# Substitutions in an antibody Fv designed against a BON domain-containing protein

The starting design was an antibody Fv modelled against a BON domain-containing protein from the Terrabacteria group, where it lay across a helix, the following loop and a strand.

Target sequence: MPNPRRLYTIRIAGRLGATALSAFPSMACELRGSETVLTGRLEDRSALFGVLAQIEALDLDLVELRCVGSRARSPESGHDHSPDCG

Starting design: VH: EVKLEESGGGLVQPGGSMKLSCVASGFELDVFAVNWVRQSPEKGLDWVAEIQPKELGGVTHYAESVKGRFTISRDDSKNSVYLQMNNLRPEDTGIYYCTPSGMIPSYWGQGTLVTVSA VL: DVVMTQTPLSLPVSLGDQASISCRSSQSLVNSRGNNRLHWFLQKPGQSPKLLIYKASNRFSGVPERFSGSGSGTDFTLKISRVEAEDLGVYFCSQDLQLPYTFGGGTKLEIK

Predicted complex (target, then binder):
């Protein structure tokens, strides 16, 4: 099935440290309060399953998986509230 | 907005059949295992069945009380999971919920009521 | 199967009281990463279950600080420091360490 590259946003409970983040090299990371948000454009379903497999293997707490931009544009505030994920 | 909606419940006689549906919106269900869980006043919450993602083999699991009578299936093109229930018994009466696995267990629909009564 | 035993079955309280609910499992709920796969839900009348605490002690987003979970292995406790009217309903513990997933029998928190 053709699957154009889609932008995914993944919310994980907790503030992930550098070791955990190294398991997601293709995802941009933003710390939001007590959560970590991973954002990335994934090439296909296999790449998405790979990210989900890492979440499971690390026993991370997946809160939400969204395909961003599939509905309405909704500009976020910038990066004012979160440190870089490294 | 993330939602799960169950449907297809109703009144059925013992020995009858019924098919429940669960439709997700706001996320793609096809990458998660999905479970049916039912609730009755007599037995409380009771896990019924699970289906894994098709890409991970689509493996199904059933509670012993429903094995051979219930079949869980998925149609990823409709973002849906189904529960075919055959040879229904009064003890199958309850509110049926679908919930995904692989996430924090915060996603529950409103449920659909199944009543099995003579 | 992992048996989940909740006590008490009914817990009458006055508003402002502290409430304590116990959940005991027939075998350890600790997974290979050291996490307790024990979760707490509240079901208000006419509603589906809502997650309160996941992995024994973590409050889910939006859950008030008066809720706290503790315990490890086979013995778990949910505490409400000051009960409010919105807290009334039935509380369930659950395990998702292994199939079949199992639930406690529930504890009804109600006004005296």
């Amino acid at each position: 099935m053709p699957n154009p590259r889609r932008l995914y946003t993944i919310r994980i409970a907790g503030r992930l440290g550098a070791t955990a983040l190294s398991a997601f090299p293709s995802m941009a990371c933003e710390l939001r309060g007590s959560e970590t948000v991973l954002t990335g454009r994934l090439e296909d379903r296999s790449a998405l399953f790979g990210v989900l497999a890492q979440i499971e293997a690390l026993d991370l707490d997946l809160v939400e998986l969204r395909c961003v931009g599939s509905r309405a544009r909704s500009p976020e505030s910038g990066h004012d509230h979160s440190p870089d994920c490294g | 907005e993330v939602k799960l909606e169950e449907s297809g419940g109703g009144l059925v006689q013992p020995g009858g059949s019924m098919k429940l549906s669960c439709v997700a919106s706001g996320f793609e269900l096809d990458v998660f295992a999905v479970n049916w869980v039912r609730q009755s006043p007599e037995k409380g919450l009771d896990w019924v069945a699970e289906i894994q993602p098709k890409e991970l083999g689509g493996v199904t699991h059933y509670a012993e009380s429903v094995k051979g009578r219930f079949t869980i299936s998925r149609d990823d093109s409709k973002n849906s999971v189904y529960l075919q229930m055959n040879n229904l018994r009064p003890e199958d009466t309850g509110i049926y919920y679908c919930t995904p696995s692989g996430m924090i267990p915060s996603y529950w629909g409103q449920g659909t009521l199944v009543t099995v009564s003579a | 199967d992992v048996v989940m035993t909740q006590t008490p079955l009914s817990l009458p309280v006055s508003l402002g009281d502290q409430a304590s609910i116990s959940c005991r499992s027939s075998q350890s709920l600790v997974n290979s990463r050291g996490n307790n796969r024990l979760h707490w839900f509240l079901q208000k009348p006419g509603q589906s279950p809502k997650l309160l605490i996941y992995k024994a002690s973590n409050r889910f987003s939006g859950v008030p600080e008066r809720f706290s979970g503790s315990g490890s292995g086979t013995d778990f406790t949910l505490k409400i420091s000051r009960v409010e009217a919105e807290d009334l309903g039935v509380y369930f513990c659950s395990q998702d360490l292994q199939l079949p997933y199992t639930f406690g029998g529930g504890t009804k928190l109600e006004i005296k």

Structures and outcomes alike were computed rather than measured, with each effect on binding inferred from a model of the complex. Binder residues carry the prefix H: (heavy chain) or L: (light chain), and target residues have none. Numbering is sequential along each chain.

The heavy chain covered a hydrophobic patch. H:Val31, H:Pro53, H:Glu55 and H:Leu56 surrounded Phe49, while H:Phe32, H:Met103 and H:Ile104 met Leu62. H:Glu28 and H:Asp30 formed salt bridges with target arginines. The light chain faced the acidic loop, pairing L:Arg37 with Asp59 and L:Lys55 with Asp61. This design was the first lead.

## 1. H:Gly102 to Ser, H:Met103 to Phe

Changing H:Gly102 to Ser and H:Met103 to Phe in CDR-H3 made predicted affinity fall sharply. The methionine had rested against Leu62, which the glycine only grazed. The mutant could not be placed reliably on the target. Added bulk may have crowded the loop, but neither substitution was tested alone.

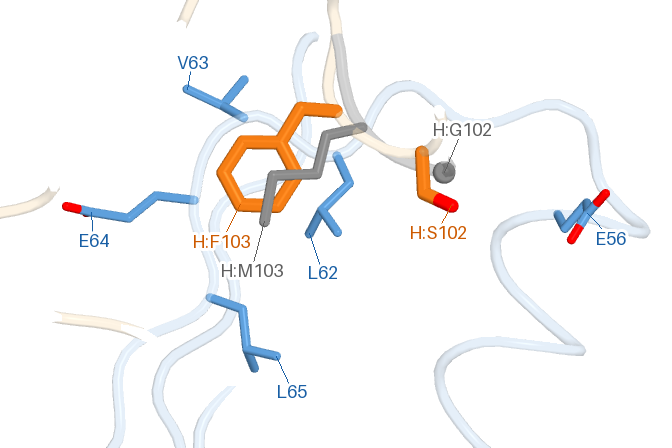
H:Gly102 to Ser and H:Met103 to Phe (old side chains gray, new orange), with target Glu56, Leu62, Val63, Glu64 and Leu65 in blue. In every panel, a dashed line is a polar contact in that particular model; the text goes by what most predictions agree on, which may be fewer bonds.

## 2. H:Gly102 to Leu, H:Ile104 to Phe

The mutant combining H:Gly102 to Leu with H:Ile104 to Phe ranked far lower than the current lead. The isoleucine had contacted Asp61 and Leu62 and shared a backbone hydrogen bond with the latter. No dependable binding mode emerged, perhaps because so close an approach left little room for larger side chains.

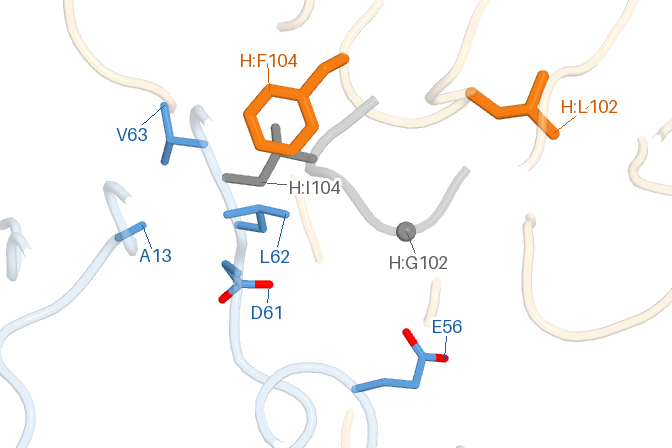
H:Gly102 to Leu and H:Ile104 to Phe, superposed on the lead's pose near Asp61, Leu62 and Val63.

## 3. H:Pro53 to Ala, H:Gly102 to Asp

Together, H:Pro53 to Ala and H:Gly102 to Asp were predicted to destabilize the complex severely. The proline, in CDR-H2, had lain against Phe49. The mutant's placement was uncertain, and either reduced cover of that ring or a new charge near Leu62 could have been responsible.

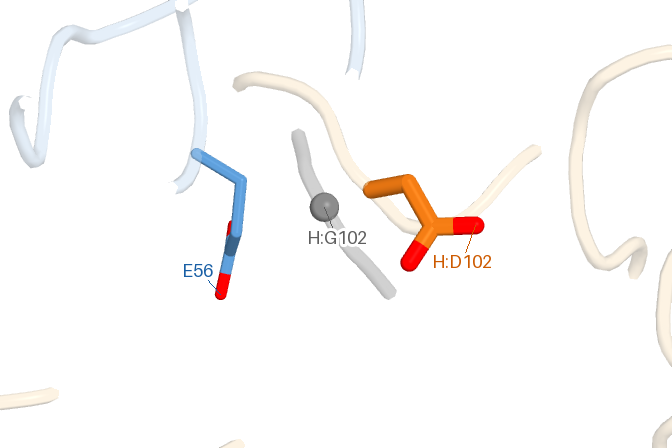
H:Gly102 to Asp, shown with target Glu56.

## 4. H:Ile104 to Ala

Predicted affinity fell with the single substitution H:Ile104 to Ala. Alanine still touched Asp61 but lost both the packing and the backbone hydrogen bond with Leu62. New contacts of L:Tyr54 with Ala13 and L:Phe60 with Val63 did not compensate, suggesting that a larger aliphatic side chain helped seat CDR-H3.

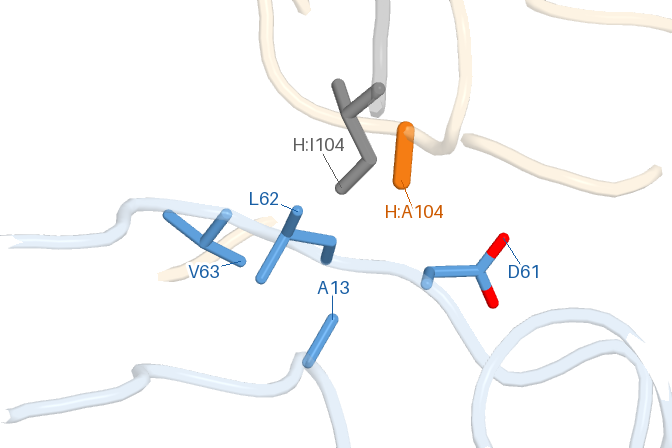
H:Ile104 to Ala among target Ala13, Asp61, Leu62 and Val63.

## 5. H:Val31 to Lys, H:Ile104 to Phe

Pairing H:Val31 to Lys with H:Ile104 to Phe gave a mutant that ranked far lower. The valine, in CDR-H1, had nestled against Phe49 and Leu52, where burying a charge would probably be costly. The model gave no trustworthy arrangement, however, and the phenylalanine may also have contributed.

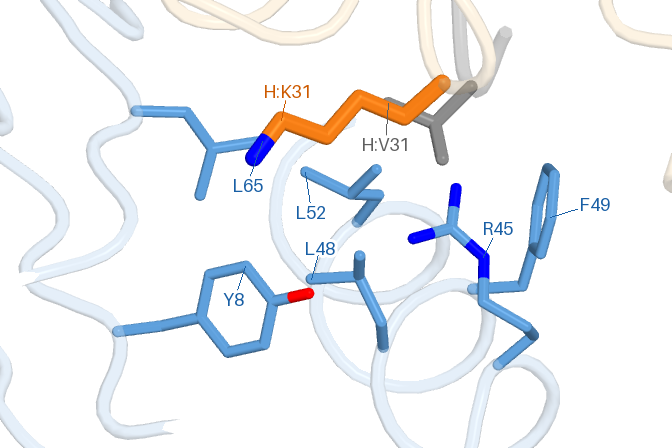
H:Val31 to Lys, superposed on the lead's pose near Leu48, Phe49, Leu52 and Leu65.

## 6. H:Phe32 to His

On its own, H:Phe32 to His caused a large fall in predicted affinity. This CDR-H1 phenylalanine had spanned Leu62 and Leu65, and the mutant could not be docked with confidence. The smaller, more polar histidine ring was presumably a poor partner for the leucines.

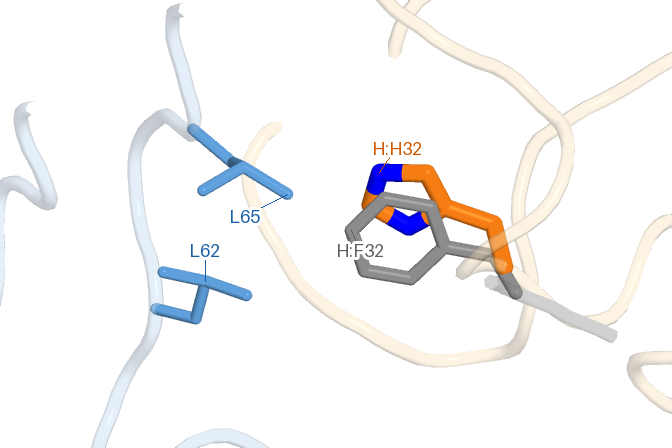
H:Phe32 to His, superposed on the lead's pose beside Leu62 and Leu65.

## 7. H:Gly102 to Asp, L:Lys55 to Arg

Strong destabilization was predicted for H:Gly102 to Asp with L:Lys55 to Arg. The CDR-L2 lysine had formed a salt bridge with Asp61 and hydrogen-bonded to the Asp59 backbone; the mutant's contacts could not be assigned. Because arginine preserves the charge, suspicion fell on the glycine replacement, although it was not isolated.

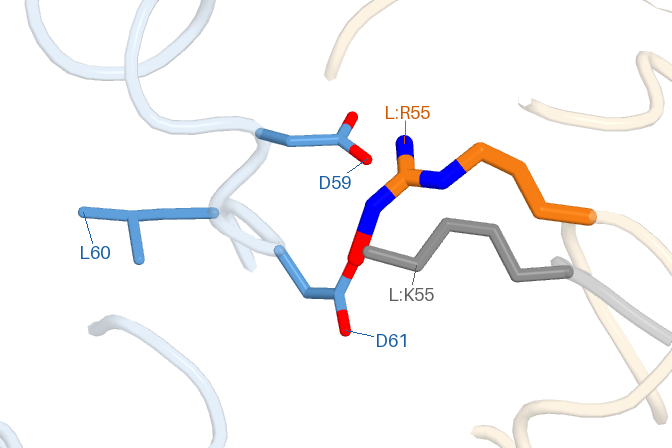
L:Lys55 to Arg beside target Asp59, Leu60 and Asp61.

## 8. H:Ile104 to Leu, L:Arg33 to Asn

Predicted affinity was essentially unchanged by H:Ile104 to Leu with L:Arg33 to Asn, so the starting design remained the current lead. Leucine kept the Asp61 contact and the backbone bond to Leu62, though it no longer packed against that residue. In CDR-L1, asparagine stayed against Asp59 and traded contact with Leu58 for a hydrogen bond to the Ala57 backbone.

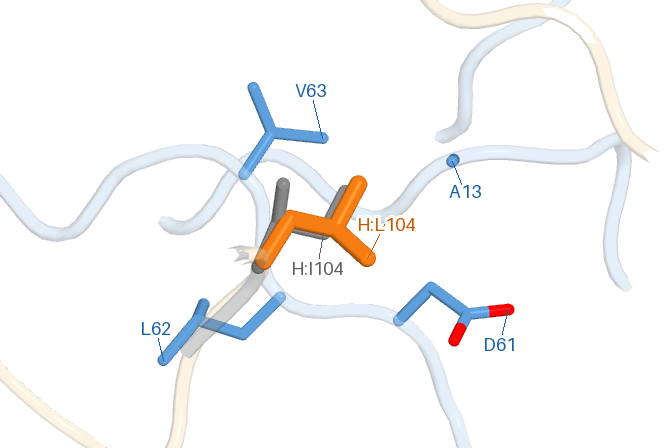
H:Ile104 to Leu with target Ala13, Asp61, Leu62 and Val63.

## 9. H:Gly26 to Leu, H:Asp30 to Phe

The CDR-H1 substitutions H:Gly26 to Leu and H:Asp30 to Phe were predicted to stabilize the complex, and both were carried forward. Where glycine had only brushed Leu65, leucine made a backbone hydrogen bond with Cys67. Phenylalanine gave up the aspartate's salt bridge to Arg45 and instead lay across Arg45, Leu48 and Phe49.

Elsewhere, H:Val2 reached Arg66, H:Tyr107 moved its hydrogen bond from the Val63 backbone to Glu64, and L:Asn31 lost its bond to Asp59. Wider hydrophobic cover of the helix and pairing with the strand could each explain the gain.

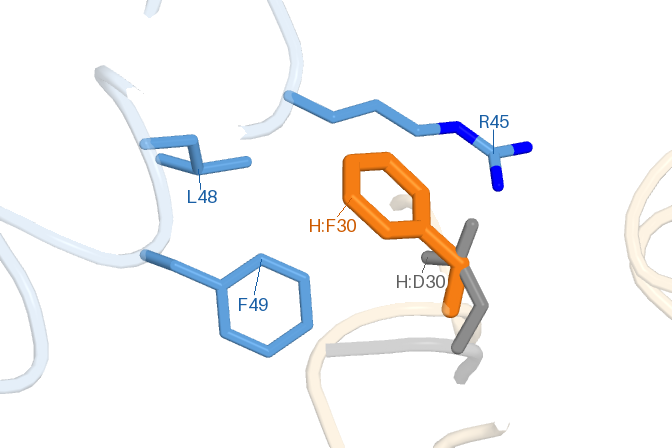
H:Asp30 to Phe with target Arg45, Leu48 and Phe49.

## 10. H:Ile104 to Glu

Against the new lead, H:Ile104 to Glu ranked far lower. The backbone bond to Leu62 survived, but packing against Leu62 and Val63 disappeared and the carboxylate sat close to Asp61. H:Tyr107 also let go of Glu64. Charge repulsion and lost nonpolar contact probably outweighed new hydrogen bonds from L:Ser61 to Arg11 and Glu35.

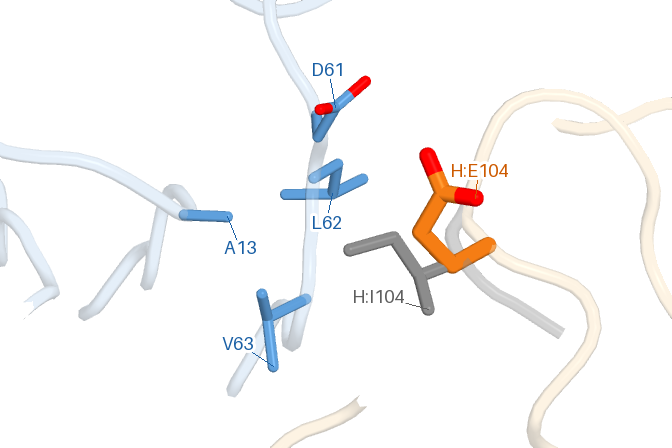
H:Ile104 to Glu near target Ala13, Asp61, Leu62 and Val63.

## 11. H:Ser106 to Gly

Changing H:Ser106 to Gly in CDR-H3 lowered predicted affinity. Serine had made only marginal contact with Val63, and glycine made no persistent contact. L:Arg33 also lost a hydrogen bond to the Ala57 backbone. These small changes explained little, although glycine may have loosened the loop.

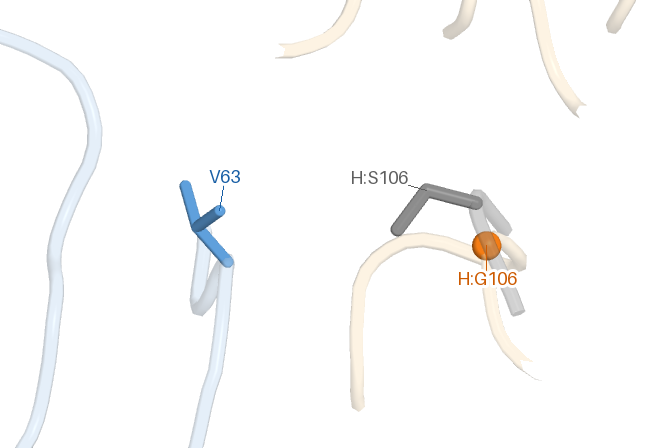
H:Ser106 to Gly beside target Val63.

## 12. H:Phe27 to Met, H:Ile104 to Leu

With H:Phe27 to Met and H:Ile104 to Leu, predicted affinity rose, and this mutant became the current lead. The CDR-H1 phenylalanine had skimmed Leu65, Arg66 and Cys67, whereas methionine skimmed only Leu65. Leucine retained the Asp61 contact and backbone bond but lost packing against Leu62 and Val63. The contacts did not account for the gain, and neither substitution could be credited separately.

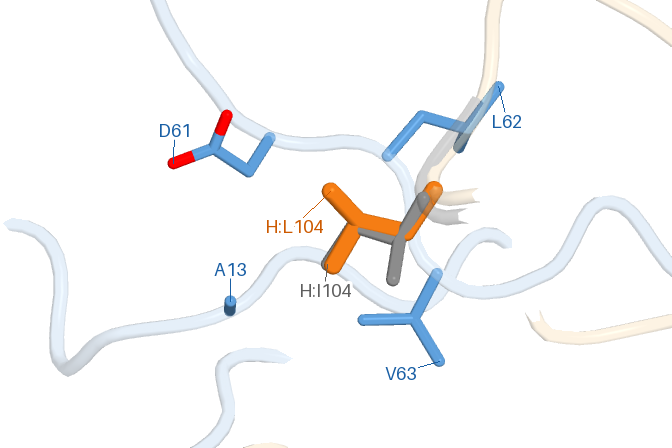
H:Ile104 to Leu among target Ala13, Asp61, Leu62 and Val63.

## 13. L:Tyr54 to Gln, L:Ser61 to Tyr

The combination of L:Tyr54 to Gln and L:Ser61 to Tyr was predicted to destabilize the complex greatly. The framework tyrosine had leaned on Asp61, which glutamine scarcely reached. In CDR-L2, the new tyrosine replaced the serine's hydrogen bond to Glu35 with simple packing. H:Leu104 gained packing against Leu62 but lost its backbone bond and its Asp61 contact, suggesting that the disturbance spread to CDR-H3.

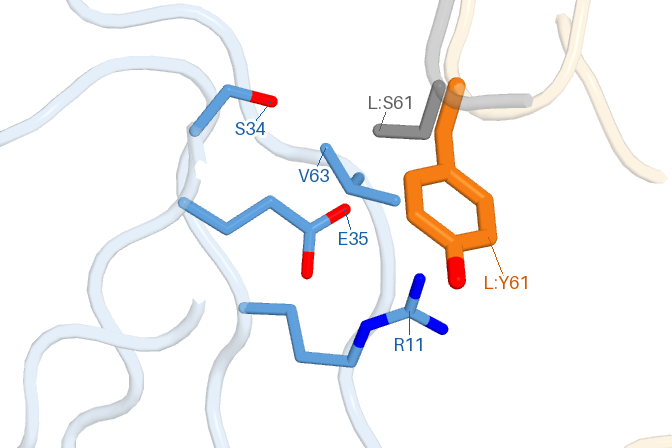
L:Ser61 to Tyr with target Arg11, Ser34, Glu35 and Val63.

## 14. L:Tyr54 to Trp, L:Phe60 to Leu

The mutant bearing L:Tyr54 to Trp and L:Phe60 to Leu ranked about level with the current lead and was not retained. Tryptophan stayed against Asp61, added a hydrogen bond to it and reached Ala13. Leucine, in CDR-L2, lost the phenylalanine's contact with Val63. These gains and losses may have cancelled.

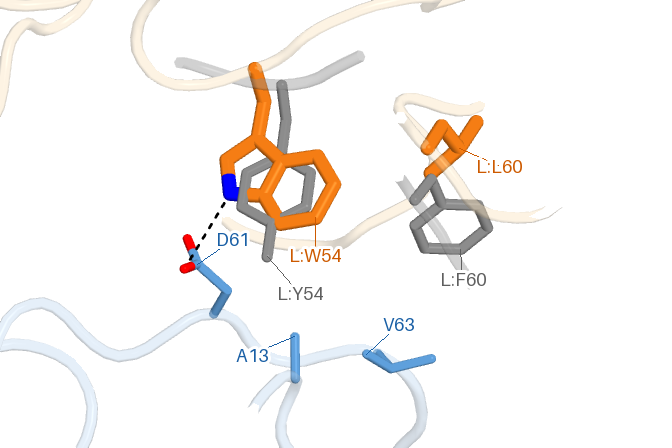
L:Tyr54 to Trp and L:Phe60 to Leu with target Ala13, Asp61 and Val63.

## 15. H:Glu28 to Pro

In CDR-H1, H:Glu28 to Pro ranked higher and was adopted. Glutamate had made a salt bridge with Arg6 and a hydrogen bond with Tyr8. Proline surrendered both but remained against Tyr8 and also contacted Leu65 and Cys85. Its compact nonpolar ring apparently suited this site, and may have stiffened the loop.

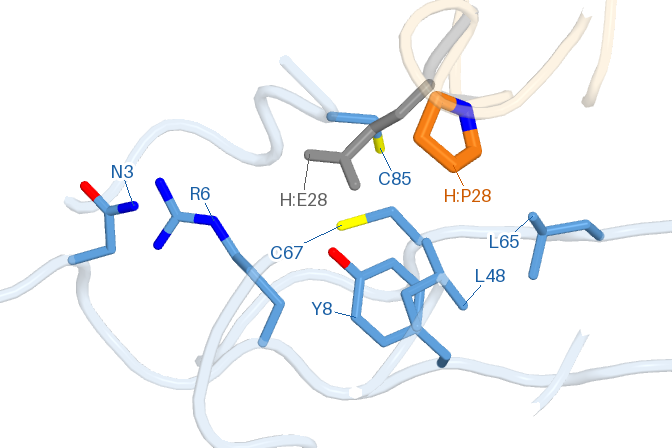
H:Glu28 to Pro near target Arg6, Tyr8, Leu65 and Cys85.

## 16. H:Ser106 to Asp

H:Ser106 to Asp was predicted to destabilize the complex. Both side chains only grazed Val63, but nearby H:Met103 and H:Tyr107 lost packing against Leu62 and Glu64, respectively, and H:Leu104 lost its backbone bond. A negative charge near this acidic stretch may have displaced CDR-H3, at a cost that new light-chain bonds to Asp59 and Asp61 did not offset.

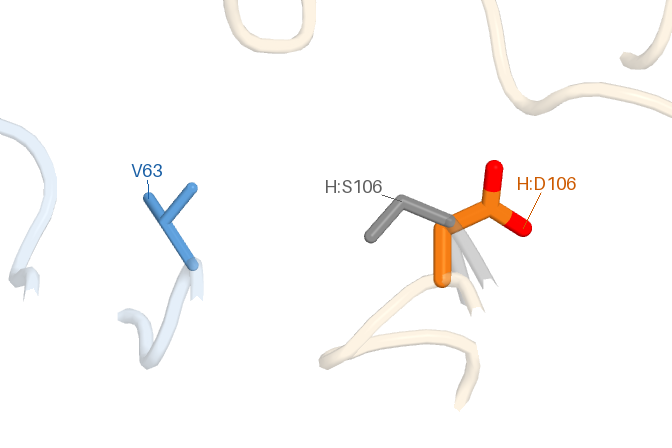
H:Ser106 to Asp beside target Val63.

## The final design and what the target favored

The best design overall was mutant 15, which ranked far higher than the start and had a confidently predicted interface. It carried H:Gly26 to Leu, H:Phe27 to Met, H:Glu28 to Pro, H:Asp30 to Phe and H:Ile104 to Leu.

Final design: VH: EVKLEESGGGLVQPGGSMKLSCVASLMPLFVFAVNWVRQSPEKGLDWVAEIQPKELGGVTHYAESVKGRFTISRDDSKNSVYLQMNNLRPEDTGIYYCTPSGMLPSYWGQGTLVTVSA VL: DVVMTQTPLSLPVSLGDQASISCRSSQSLVNSRGNNRLHWFLQKPGQSPKLLIYKASNRFSGVPERFSGSGSGTDFTLKISRVEAEDLGVYFCSQDLQLPYTFGGGTKLEIK

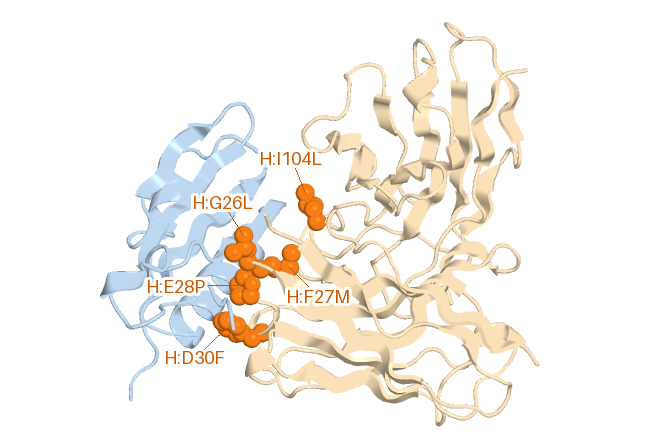
The final complex, with the target pale blue, the binder pale orange and side chains that differ from the start as orange spheres.

The predictions favored a nonpolar CDR-H1 over Tyr8, Leu48, Phe49, Leu52 and Leu65, even at the expense of salt bridges. H:Pro28, H:Phe30, H:Val31 and H:Phe32 supplied that surface, while the H:Leu26 backbone paired with Cys67. In CDR-H3, they favored leucine or isoleucine at H:104, backbone-bonded to Leu62, with H:Gly102 and H:Ser106 retained. The acidic loop was met by positive or polar side chains at L:Arg33, L:Asn35 and L:Lys55, alongside an aromatic ring at L:54.

The models argued against histidine at H:32, a very small or acidic residue at H:104, and glycine or aspartate at H:106. On the weaker evidence of paired substitutions, they also disfavored replacing H:Gly102, placing lysine at H:31 or phenylalanine at H:104, and removing the ring at L:54.